# Mutating an antibody Fv against an HPt domain-containing protein

The target is an HPt domain-containing protein from Pseudomonadota.

Target sequence: MTHPVLDPRLGVECTYGDPVTWREALDLLYDLLPEYADNLSAALKAGDTVRMHSVAHGLSGASSYCGTVAVHASAKQLEALCLYENASALGEAVNTVLHNIGRLMHLRQSGLPAADGDPIY

Starting Fv, numbered sequentially along each chain: VH: EVQLVESGGGLVQPGRSLRLSCAASGFSISEYNINWVRQAPGKGLEWVSGIERDLGFTSYADSVQGRFTISRDNGKNSLYLQMNSLRAEDTALYFCAKIGRSKPGRSEFDVWGQGTMVTVSS VL: QSELTQPRSVSGSPGQSVTISCTGSSSNRGRYVPVHWYQQHPGKAPKLLISGYTKRPSGVPDRFSGSKSGNTASLTISGLQAEDEADYYCQSIDMSRNTNVFGTGTDVTVL

In silico complex, binder last:
Amino acid sequence: MTHPVLDPRLGVECTYGDPVTWREALDLLYDLLPEYADNLSAALKAGDTVRMHSVAHGLSGASSYCGTVAVHASAKQLEALCLYENASALGEAVNTVLHNIGRLMHLRQSGLPAADGDPIY
Amino acid sequence: EVQLVESGGGLVQPGRSLRLSCAASGFSISEYNINWVRQAPGKGLEWVSGIERDLGFTSYADSVQGRFTISRDNGKNSLYLQMNSLRAEDTALYFCAKIGRSKPGRSEFDVWGQGTMVTVSS
Amino acid sequence: QSELTQPRSVSGSPGQSVTISCTGSSSNRGRYVPVHWYQQHPGKAPKLLISGYTKRPSGVPDRFSGSKSGNTASLTISGLQAEDEADYYCQSIDMSRNTNVFGTGTDVTVL
């Protein structure tokens, strides 16, 4: 167990100490999440590791500004596996990313915390 | 003293290849995100390519994707840009630049080299 | 594809203030990462002036300040001096592609 779904204070730190910029970045990530999920699912079904890597790279970058630690960590792991591992590990890594996207999307429905809030697991 | 020094520029015909080098001193290139940025004569800055600190992931501008390859040699503390299938529009001063800190979410370029000139001309 | 638009040129007399805008123009307004500013004198490498919209690195005079409003970042040079004559660029990250984007650049002239 380990990574929070959202760590608001980390997100604000990653946006140069500006909570408004943090919330703008987080809102953009939320707008992109369904597309990331669809693209990863499609790439897995097609066995398209090049596409899988491209999507994981984009998600890793977008999530790095937001304090969305679980999504970021799993996207980065998937990105590495696309370069260094055979295909047998990729399915589980994609499913972990999709699971973390789901956790993060559920959090928005439940109400996002304040910028000074504690990490949410 | 933190420093980046580019080399390998020159005059080359269209369709040919050229390899640029960027030697770092005062820091380890394995600890920072390092990028190439270019500037055509009389024009603005254009990001070209970057290599990510942790796992060495690479990224490219659309204009060079598939033709240029960024790489690094941690033992020589150097960054490279292999430029294939060169075109006239690749003519530019090529800078090496580093991201200021290795923390996630940082994207400003705090140290720049002086650049190396690449001219692609028949 | 994201694009950061700046005015082509601005000018002012010594002691005046000038302001340079940097506006995201992506189809979905997609610029939501911090904007940074660079100064470049002719024949020289760019120099970081402002990071994260407003943060001034050590050694940069306090007459340089940055701000944002909506999807526009601004650089203001107050107390304009002759050495401020240079090109100025904004830069940010296209979050949807995880790629760097520079603004179109602004030529500042001191009259």
């Amino acid at each position: 167990m380990t990574h929070p779904v959202l760590d608001p204070r980390l997100g604000v730190e990653c946006t140069y100490g500006d909570p408004v910029t943090w919330r703008e970045a987080l809102d953009l990530l939320y707008d992109l999440l369904p597309e990331y999920a669809d693209n990863l699912s499609a790439a897995l079904k097609a066995g398209d590791t090049v596409r899988m890597h491209s999507v994981a790279h984009g998600l890793s970058g977008a999530s790095s500004y937001c304090g969305t630690v679980a999504v970021h960590a799993s996207a980065k792991q998937l990105e590495a596996l696309c370069l260094y591992e055979n295909a047998s590990a990729l399915g589980e890594a994609v499913n972990t990313v999709l699971h973390n996207i789901g956790r993060l999307m559920h959090l928005r429905q439940s109400g996002l915390p304040a910028a000074d809030g504690d990490p949410i697991y | 003293e933190v420093q980046l020094v580019e080399s390998g520029g020159g005059l080359v015909q269209p369709g040919r290849s050229l390899r640029l080098s960027c030697a770092a001193s005062g820091f380890s290139i394995s600890e920072y995100n390092i990028n190439w940025v270019r500037q055509a004569p009389g024009k603005g800055l254009e990001w070209v390519s970057g290599i990510e600190r942790d796992l060495g992931f690479t990224s490219y501008a659309d204009s060079v994707q598939g033709r240029f390859t960024i790489s690094r040699d941690n033992g020589k503390n150097s960054l490279y840009l292999q430029m294939n299938s060169l075109r006239a529009e690749d003519t530019a001063l090529y800078f090496c630049a580093k991201i200021g800190r290795s923390k996630p979410g940082r994207s400003e370029f705090d140290v720049w080299g002086q650049g190396t000139m690449v001219t692609v001309s028949s | 594809q994201s694009e950061l638009t700046q005015p082509r040129s601005v000018s002012g007399s010594p002691g005046q203030s000038v302001t340079i805008s940097c506006t995201g123009s992506s189809s979905n307004r997609g610029r939501y990462v911090p904007v940074h500013w660079y100064q470049q004198h002719p024949g020289k490498a760019p120099k970081l002036l402002i990071s994260g919209y407003t943060k001034r690195p050590s050694g940069v005079p306090d007459r340089f300040s940055g701000s944002k409003s909506g999807n526009t970042a601004s650089l203001t040079i107050s107390g304009l001096q002759a050495e401020d004559e240079a090109d100025y660029y904004c830069q940010s990250i296209d979050m949807s592609r995880n790629t760097n984007v520079f603004g179109t650049g602004t030529d500042v002239t001191v009259l």

All structures here are computed, and every effect on binding is estimated from those models rather than measured.

## L:M95V

The mutation M95V in the binder's light chain (L:) leaves predicted binding about the same. In CDR-L3, L:Met95 rests against target Ala25, Leu28 and Ala62. The shorter valine gives up Ala25 but keeps the others, which suggests that a smaller hydrophobic residue is adequate here. The starting design remains the template, the best design so far and the basis of the next candidate.

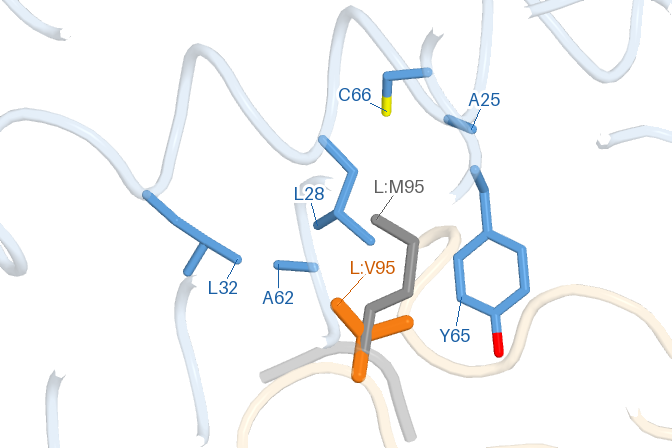
L:M95V is shown with the old side chain in gray, the new one in orange, and target residues including Ala25, Leu28 and Ala62 in blue. Only one of the repeated predictions is pictured each time, with dashes for its possible hydrogen bonds; a bond that most other predictions lack is treated as absent in the text.

## L:S51T

The framework mutation L:S51T is expected to make little difference. L:Ser51 only grazes target Tyr16, whereas threonine, with its extra methyl group, settles against it. The added contact is apparently too modest to matter, and the template keeps serine.

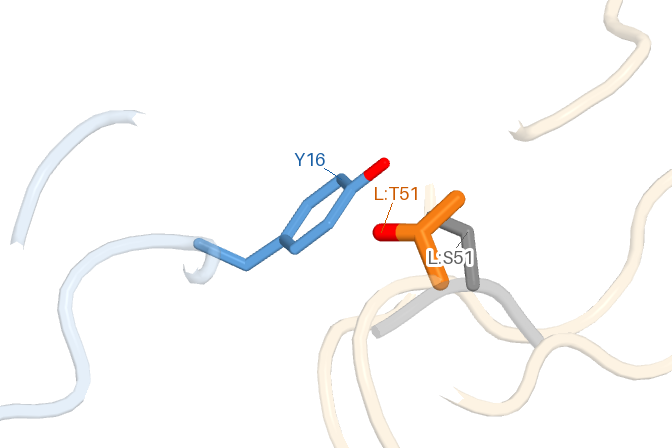
L:S51T is shown beside target Tyr16.

## H:D54E and L:M95I

Pairing D54E in the heavy chain (H:) with L:M95I leaves predicted binding essentially unchanged. In CDR-H2, glutamate preserves the salt bridge that H:Asp54 makes with target Lys76. L:Ile95 keeps target Leu28 and trades Ala25 and Ala62 for Tyr65. Each mutation conserves the character of its position, acidic or hydrophobic, which may explain the tolerance. Neither is adopted.

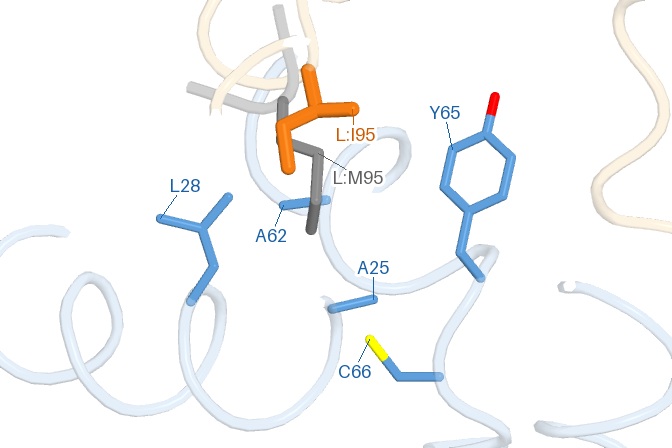
L:M95I is shown among target Ala25, Leu28, Ala62 and Tyr65.

## H:G105S and L:S96K

With H:G105S and L:S96K, predicted binding is stronger. H:Gly105 in CDR-H3 merely skims the target, while serine lies against target Tyr65. L:Lys96 keeps the contact that serine made with target Leu32.

The neighbours in CDR-H3 also adjust around target Glu13: H:Lys103 loses its salt bridge to it, H:Pro104 comes to rest on it, and H:Arg106 hydrogen-bonds to its backbone. A better-seated loop is a plausible explanation, although the effects of the mutations cannot be separated. Both enter the template.

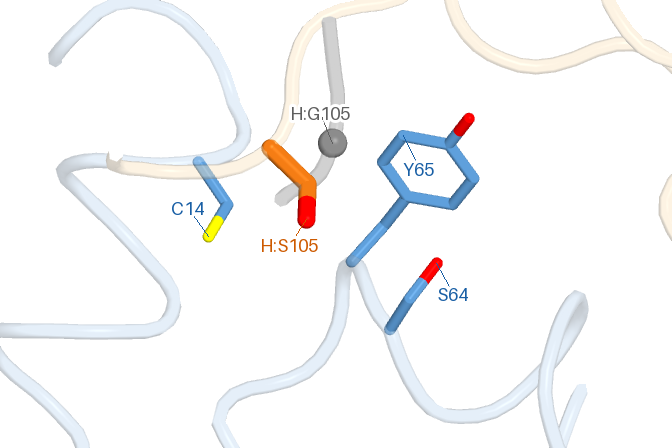
H:G105S is shown with target Cys14, Ser64 and Tyr65.

## H:D54W and L:P34S

Together, H:D54W and L:P34S are expected to hurt binding greatly. The complex cannot be modelled reliably, so only the old contacts offer clues. Tryptophan cannot replace the salt bridge from H:Asp54 to target Lys76, and serine lacks the rigid ring that L:Pro34 sets against target Tyr16. Either loss could be responsible, and the template stands.

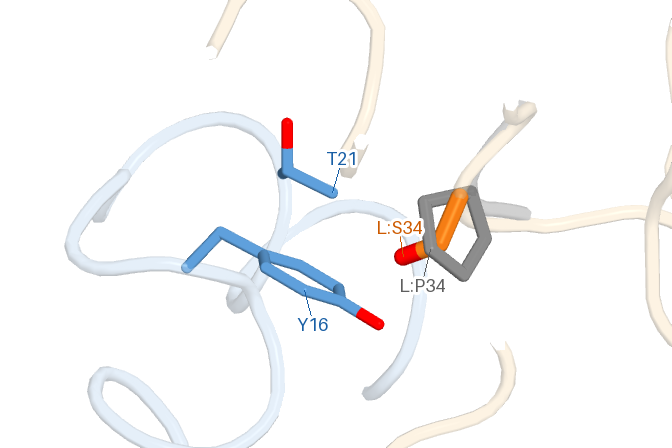
L:P34S is shown with target Tyr16 and Thr21.

## H:R106L and L:H36I

Predicted binding is weaker for the candidate carrying H:R106L and L:H36I. H:Arg106 lies against target Tyr16 and bonds to the Glu13 backbone, whereas leucine offers only a backbone hydrogen bond to target Tyr65. L:Ile36 scarcely reaches Tyr16, which histidine contacts well. H:Pro104 shifts from target Glu13 to Tyr65, while H:Ser105 loses Tyr65 and L:Asn98 loses target Gly61. Both mutations loosen the enclosure of Tyr16, a likely source of the decline, and neither is kept.

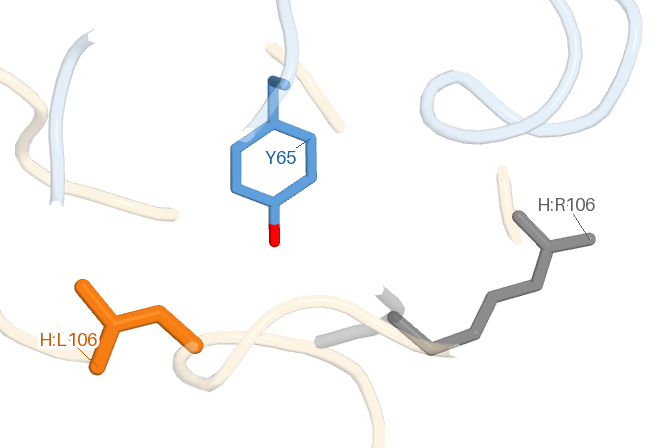
H:R106L is shown near target Tyr65, with the old binder laid onto the new pose.

## L:I93V

L:I93V is expected neither to help nor to hurt. Isoleucine and valine both touch target Tyr65, so the extra carbon of isoleucine seems dispensable. The template is unchanged.

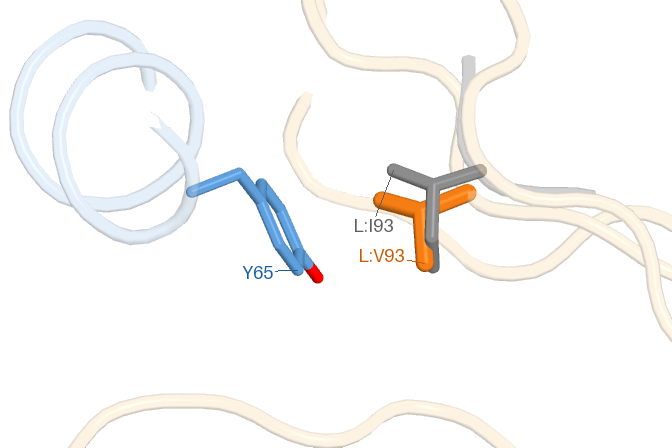
L:I93V is shown beside target Tyr65.

## H:E52L and H:R106Y

Combining H:E52L with H:R106Y makes predicted binding far weaker. No trustworthy arrangement of the complex emerges. Leucine removes the charge with which H:Glu52 pairs with target Lys76, and tyrosine may be too rigid to follow arginine's path to target Tyr16 and the Glu13 backbone. The share of each is unknown, and both are discarded.

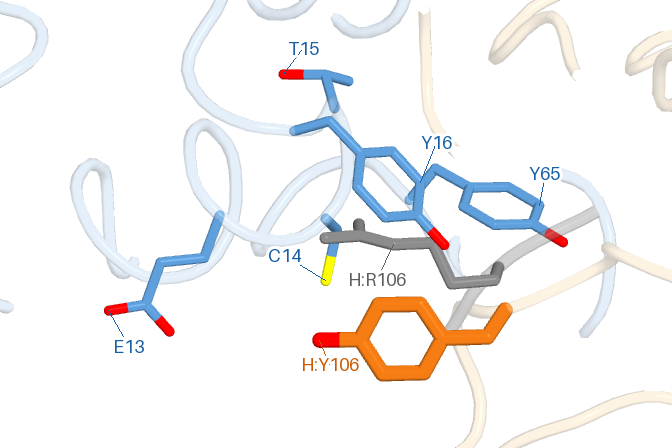
H:R106Y is shown with target Glu13, Cys14, Tyr16 and Tyr65.

## H:S105T and L:M95F

The pair H:S105T and L:M95F is expected to help. H:Thr105 keeps target Tyr65 and adds Ser64. L:Phe95 retains methionine's contacts with target Ala25, Leu28 and Ala62 and extends to Leu29 and Tyr65. Nearby, the backbones of L:Lys96 and L:Asn98 gain hydrogen bonds to target Tyr36 and His57, respectively.

A broad aromatic ring probably fills this hydrophobic patch between helices more fully than methionine, valine or isoleucine. Threonine's added methyl group may contribute too, so the credit belongs to the pair, which joins the template.

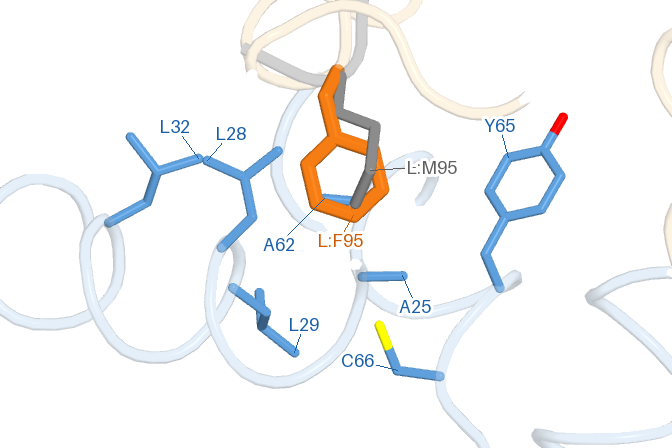
L:M95F is shown among target Ala25, Leu28, Leu29, Ala62 and Tyr65.

## H:S107M and L:P34I

Predicted binding holds steady with H:S107M and L:P34I. H:Met107 keeps the backbone hydrogen bond to target Tyr16 but replaces serine's hydrogen bond to Tyr65 with nonpolar contact. L:Ile34 stays on Tyr16 and exchanges Tyr65 for target Thr15 and Thr21, while L:Val33 gains target Ala25. Gains and losses appear to cancel, and the template stays as it is.

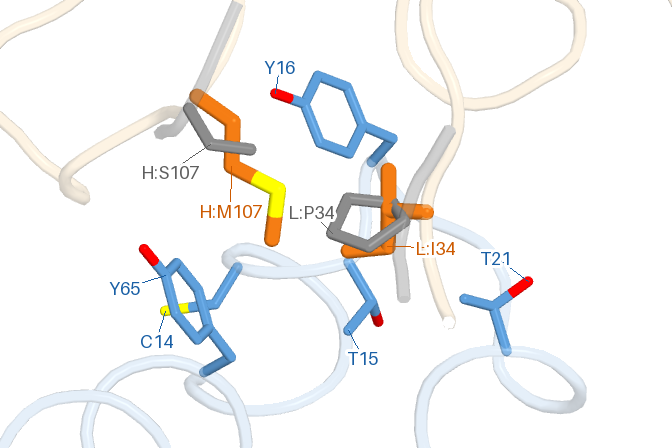
L:P34I and H:S107M are shown with target Thr15, Tyr16, Thr21 and Tyr65.

## H:R53G

H:R53G has no appreciable effect on predicted binding. Neither arginine nor glycine makes a lasting contact with the target from this position. A salt bridge appears between H:Arg101 and target Glu13 without evident net benefit, and the mutation is not carried forward.

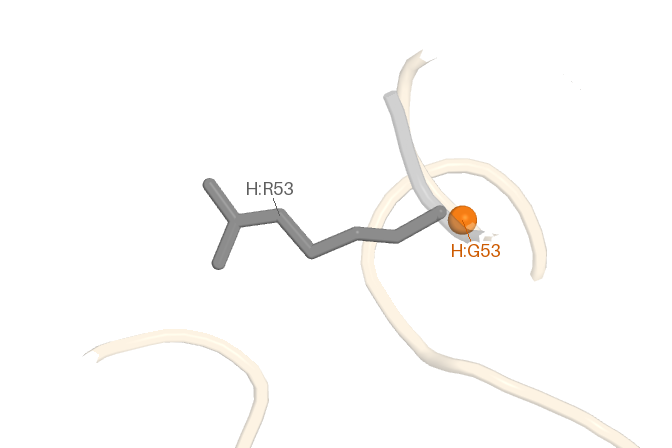
H:R53G is shown with no target residue close enough to be drawn.

## H:T105S and H:S107G

This candidate, with H:T105S and H:S107G, has weaker predicted binding. H:Ser105 loses threonine's hold on target Ser64 and Tyr65, and H:Gly107 loses serine's hydrogen bonds to Tyr16 and Tyr65. H:Pro104 and H:Arg106 also let go of target Glu13, and H:Arg106 of Tyr16. New contacts from H:Arg101 to target Glu13 and Cys14 do not compensate. Smaller side chains and glycine's flexibility may unseat the loop, and the template retains H:Thr105 and H:Ser107.

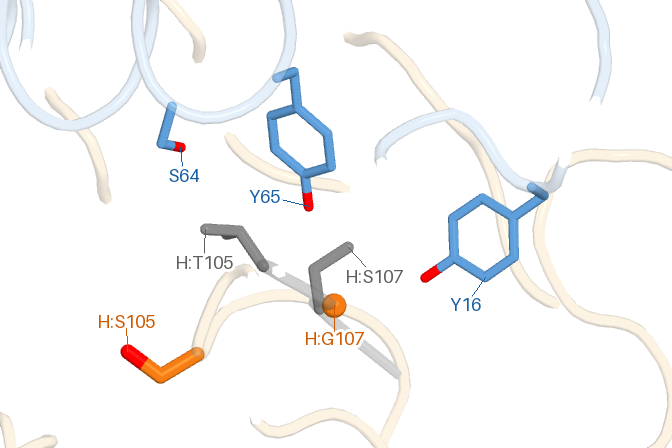
H:T105S and H:S107G are shown with target Tyr16, Ser64 and Tyr65.

## H:E52W and H:L55Y

H:E52W with H:L55Y is expected to hurt severely. The model gives no dependable placement for this binder. In the template, H:Glu52 forms a salt bridge with target Lys76 and H:Leu55 leans on the same lysine. The aromatic replacements remove a charge and may crowd the site. They are not adopted.

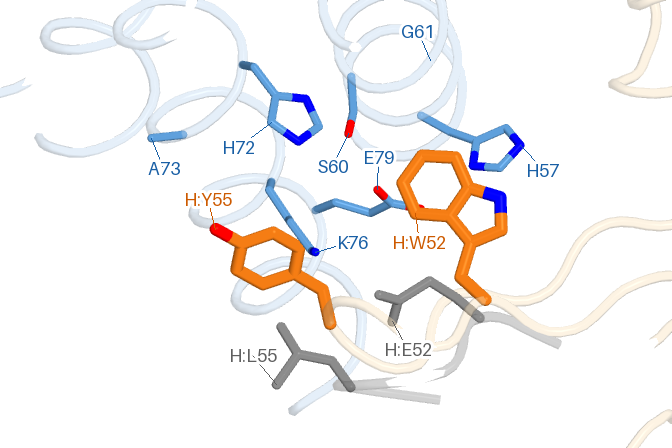
H:E52W and H:L55Y are shown near target His57, Lys76 and Glu79, with the variant laid onto the earlier design's pose.

## L:V33L

Predicted binding becomes stronger with L:V33L. In CDR-L1, valine only brushes target Thr21, Ala25 and Leu28, while leucine fits against Glu24 and Ala25. L:Phe95 also gains target Leu32. Because the mutation comes alone, the gain can be assigned to it, probably through leucine's longer reach toward the helix. This candidate becomes the template.

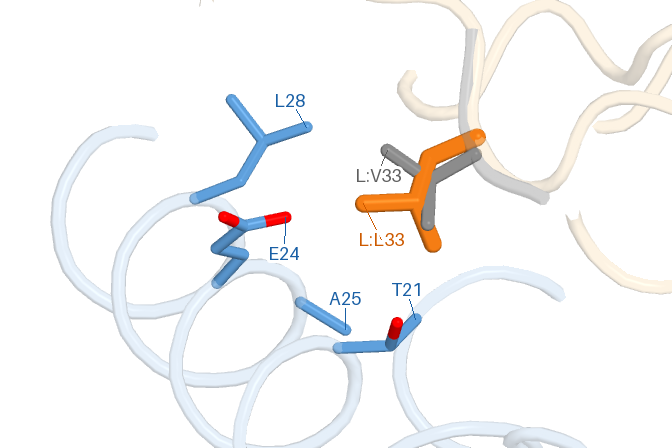
L:V33L is shown with target Thr21, Glu24, Ala25 and Leu28.

## H:P104S and L:I93M

The mutations H:P104S and L:I93M are expected to hurt. Their own contacts do not explain why: H:Ser104 touches target Glu13 and Cys14 as proline does, and L:Met93, like isoleucine in this template, hardly meets target Tyr65. Elsewhere, H:Phe57 loses target Leu83. Loss of proline's stiffness is one possible cause. The template keeps both earlier residues.

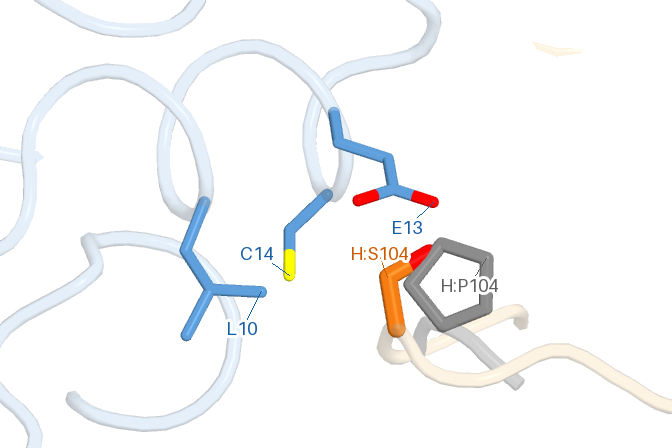
H:P104S is shown with target Leu10, Glu13 and Cys14.

## H:F57G

H:F57G gives stronger predicted binding. Phenylalanine covers target Lys76, Glu79, Ala80 and Leu83, whereas glycine makes only glancing contact with Glu79 and Leu83. H:Ser59 now meets target His57, and H:Glu52 sits near the like-charged target Glu79, normally an unfavorable arrangement.

These contacts do not readily account for the gain. Removing the ring may let CDR-H2 settle more comfortably against the helix. The mutation enters the template.

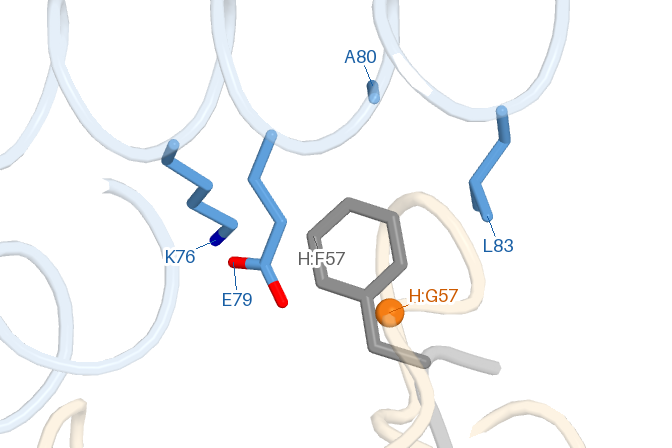
H:F57G is shown with target Lys76, Glu79, Ala80 and Leu83.

## The resulting design

The best design carries H:F57G, H:G105T (by way of serine), L:V33L, L:M95F and L:S96K. Its predicted binding is far stronger than that of the starting Fv, and its interface is modelled with confidence.

Final sequence: VH: EVQLVESGGGLVQPGRSLRLSCAASGFSISEYNINWVRQAPGKGLEWVSGIERDLGGTSYADSVQGRFTISRDNGKNSLYLQMNSLRAEDTALYFCAKIGRSKPTRSEFDVWGQGTMVTVSS VL: QSELTQPRSVSGSPGQSVTISCTGSSSNRGRYLPVHWYQQHPGKAPKLLISGYTKRPSGVPDRFSGSKSGNTASLTISGLQAEDEADYYCQSIDFKRNTNVFGTGTDVTVL

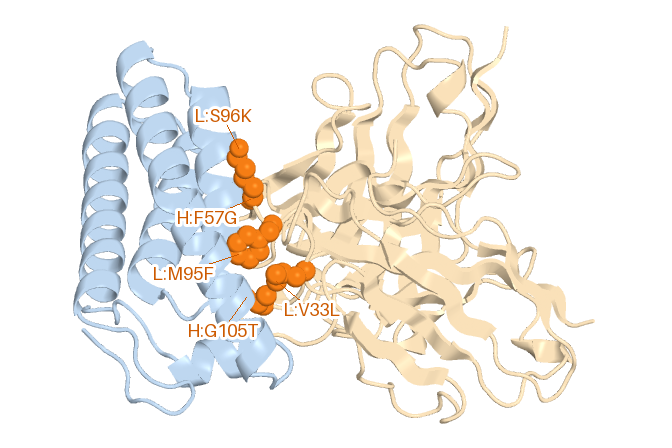
The whole final complex is shown with the target in pale blue, the binder in pale orange, and side chains that differ from the start as orange spheres.

## What this target wants from a binder

The predictions favor hydrophobic coverage of target Ala25, Leu28, Leu29, Leu32 and Ala62, supplied by aromatic L:Phe95 with L:Leu33 alongside. At the edge of this patch, the long, positive L:Lys96 lies against target Leu32 and Tyr36 and pairs with Glu35. Framework L:Lys68 pairs with target Glu24, and polar L:Asn98 hydrogen-bonds to target His57.

They also favor close enclosure of target Tyr16 and Tyr65. H:Arg106, H:Glu108, L:Pro34 and L:His36 surround Tyr16, while the small hydroxyl-bearing H:Thr105 and H:Ser107 engage Tyr65 and H:Pro104 rests on target Cys14. In CDR-H2, they favor an acid at H:54 facing target Lys76, with H:Leu55 beside it and glycine in preference to phenylalanine at H:57.

The changes to avoid are bulky uncharged residues in place of H:Glu52 or H:Asp54, replacement of H:Arg106, L:His36 or H:Pro104, and trimming of H:Thr105 and H:Ser107. Each warning comes from paired mutations, so it marks a predicted risk whose individual cause remains uncertain.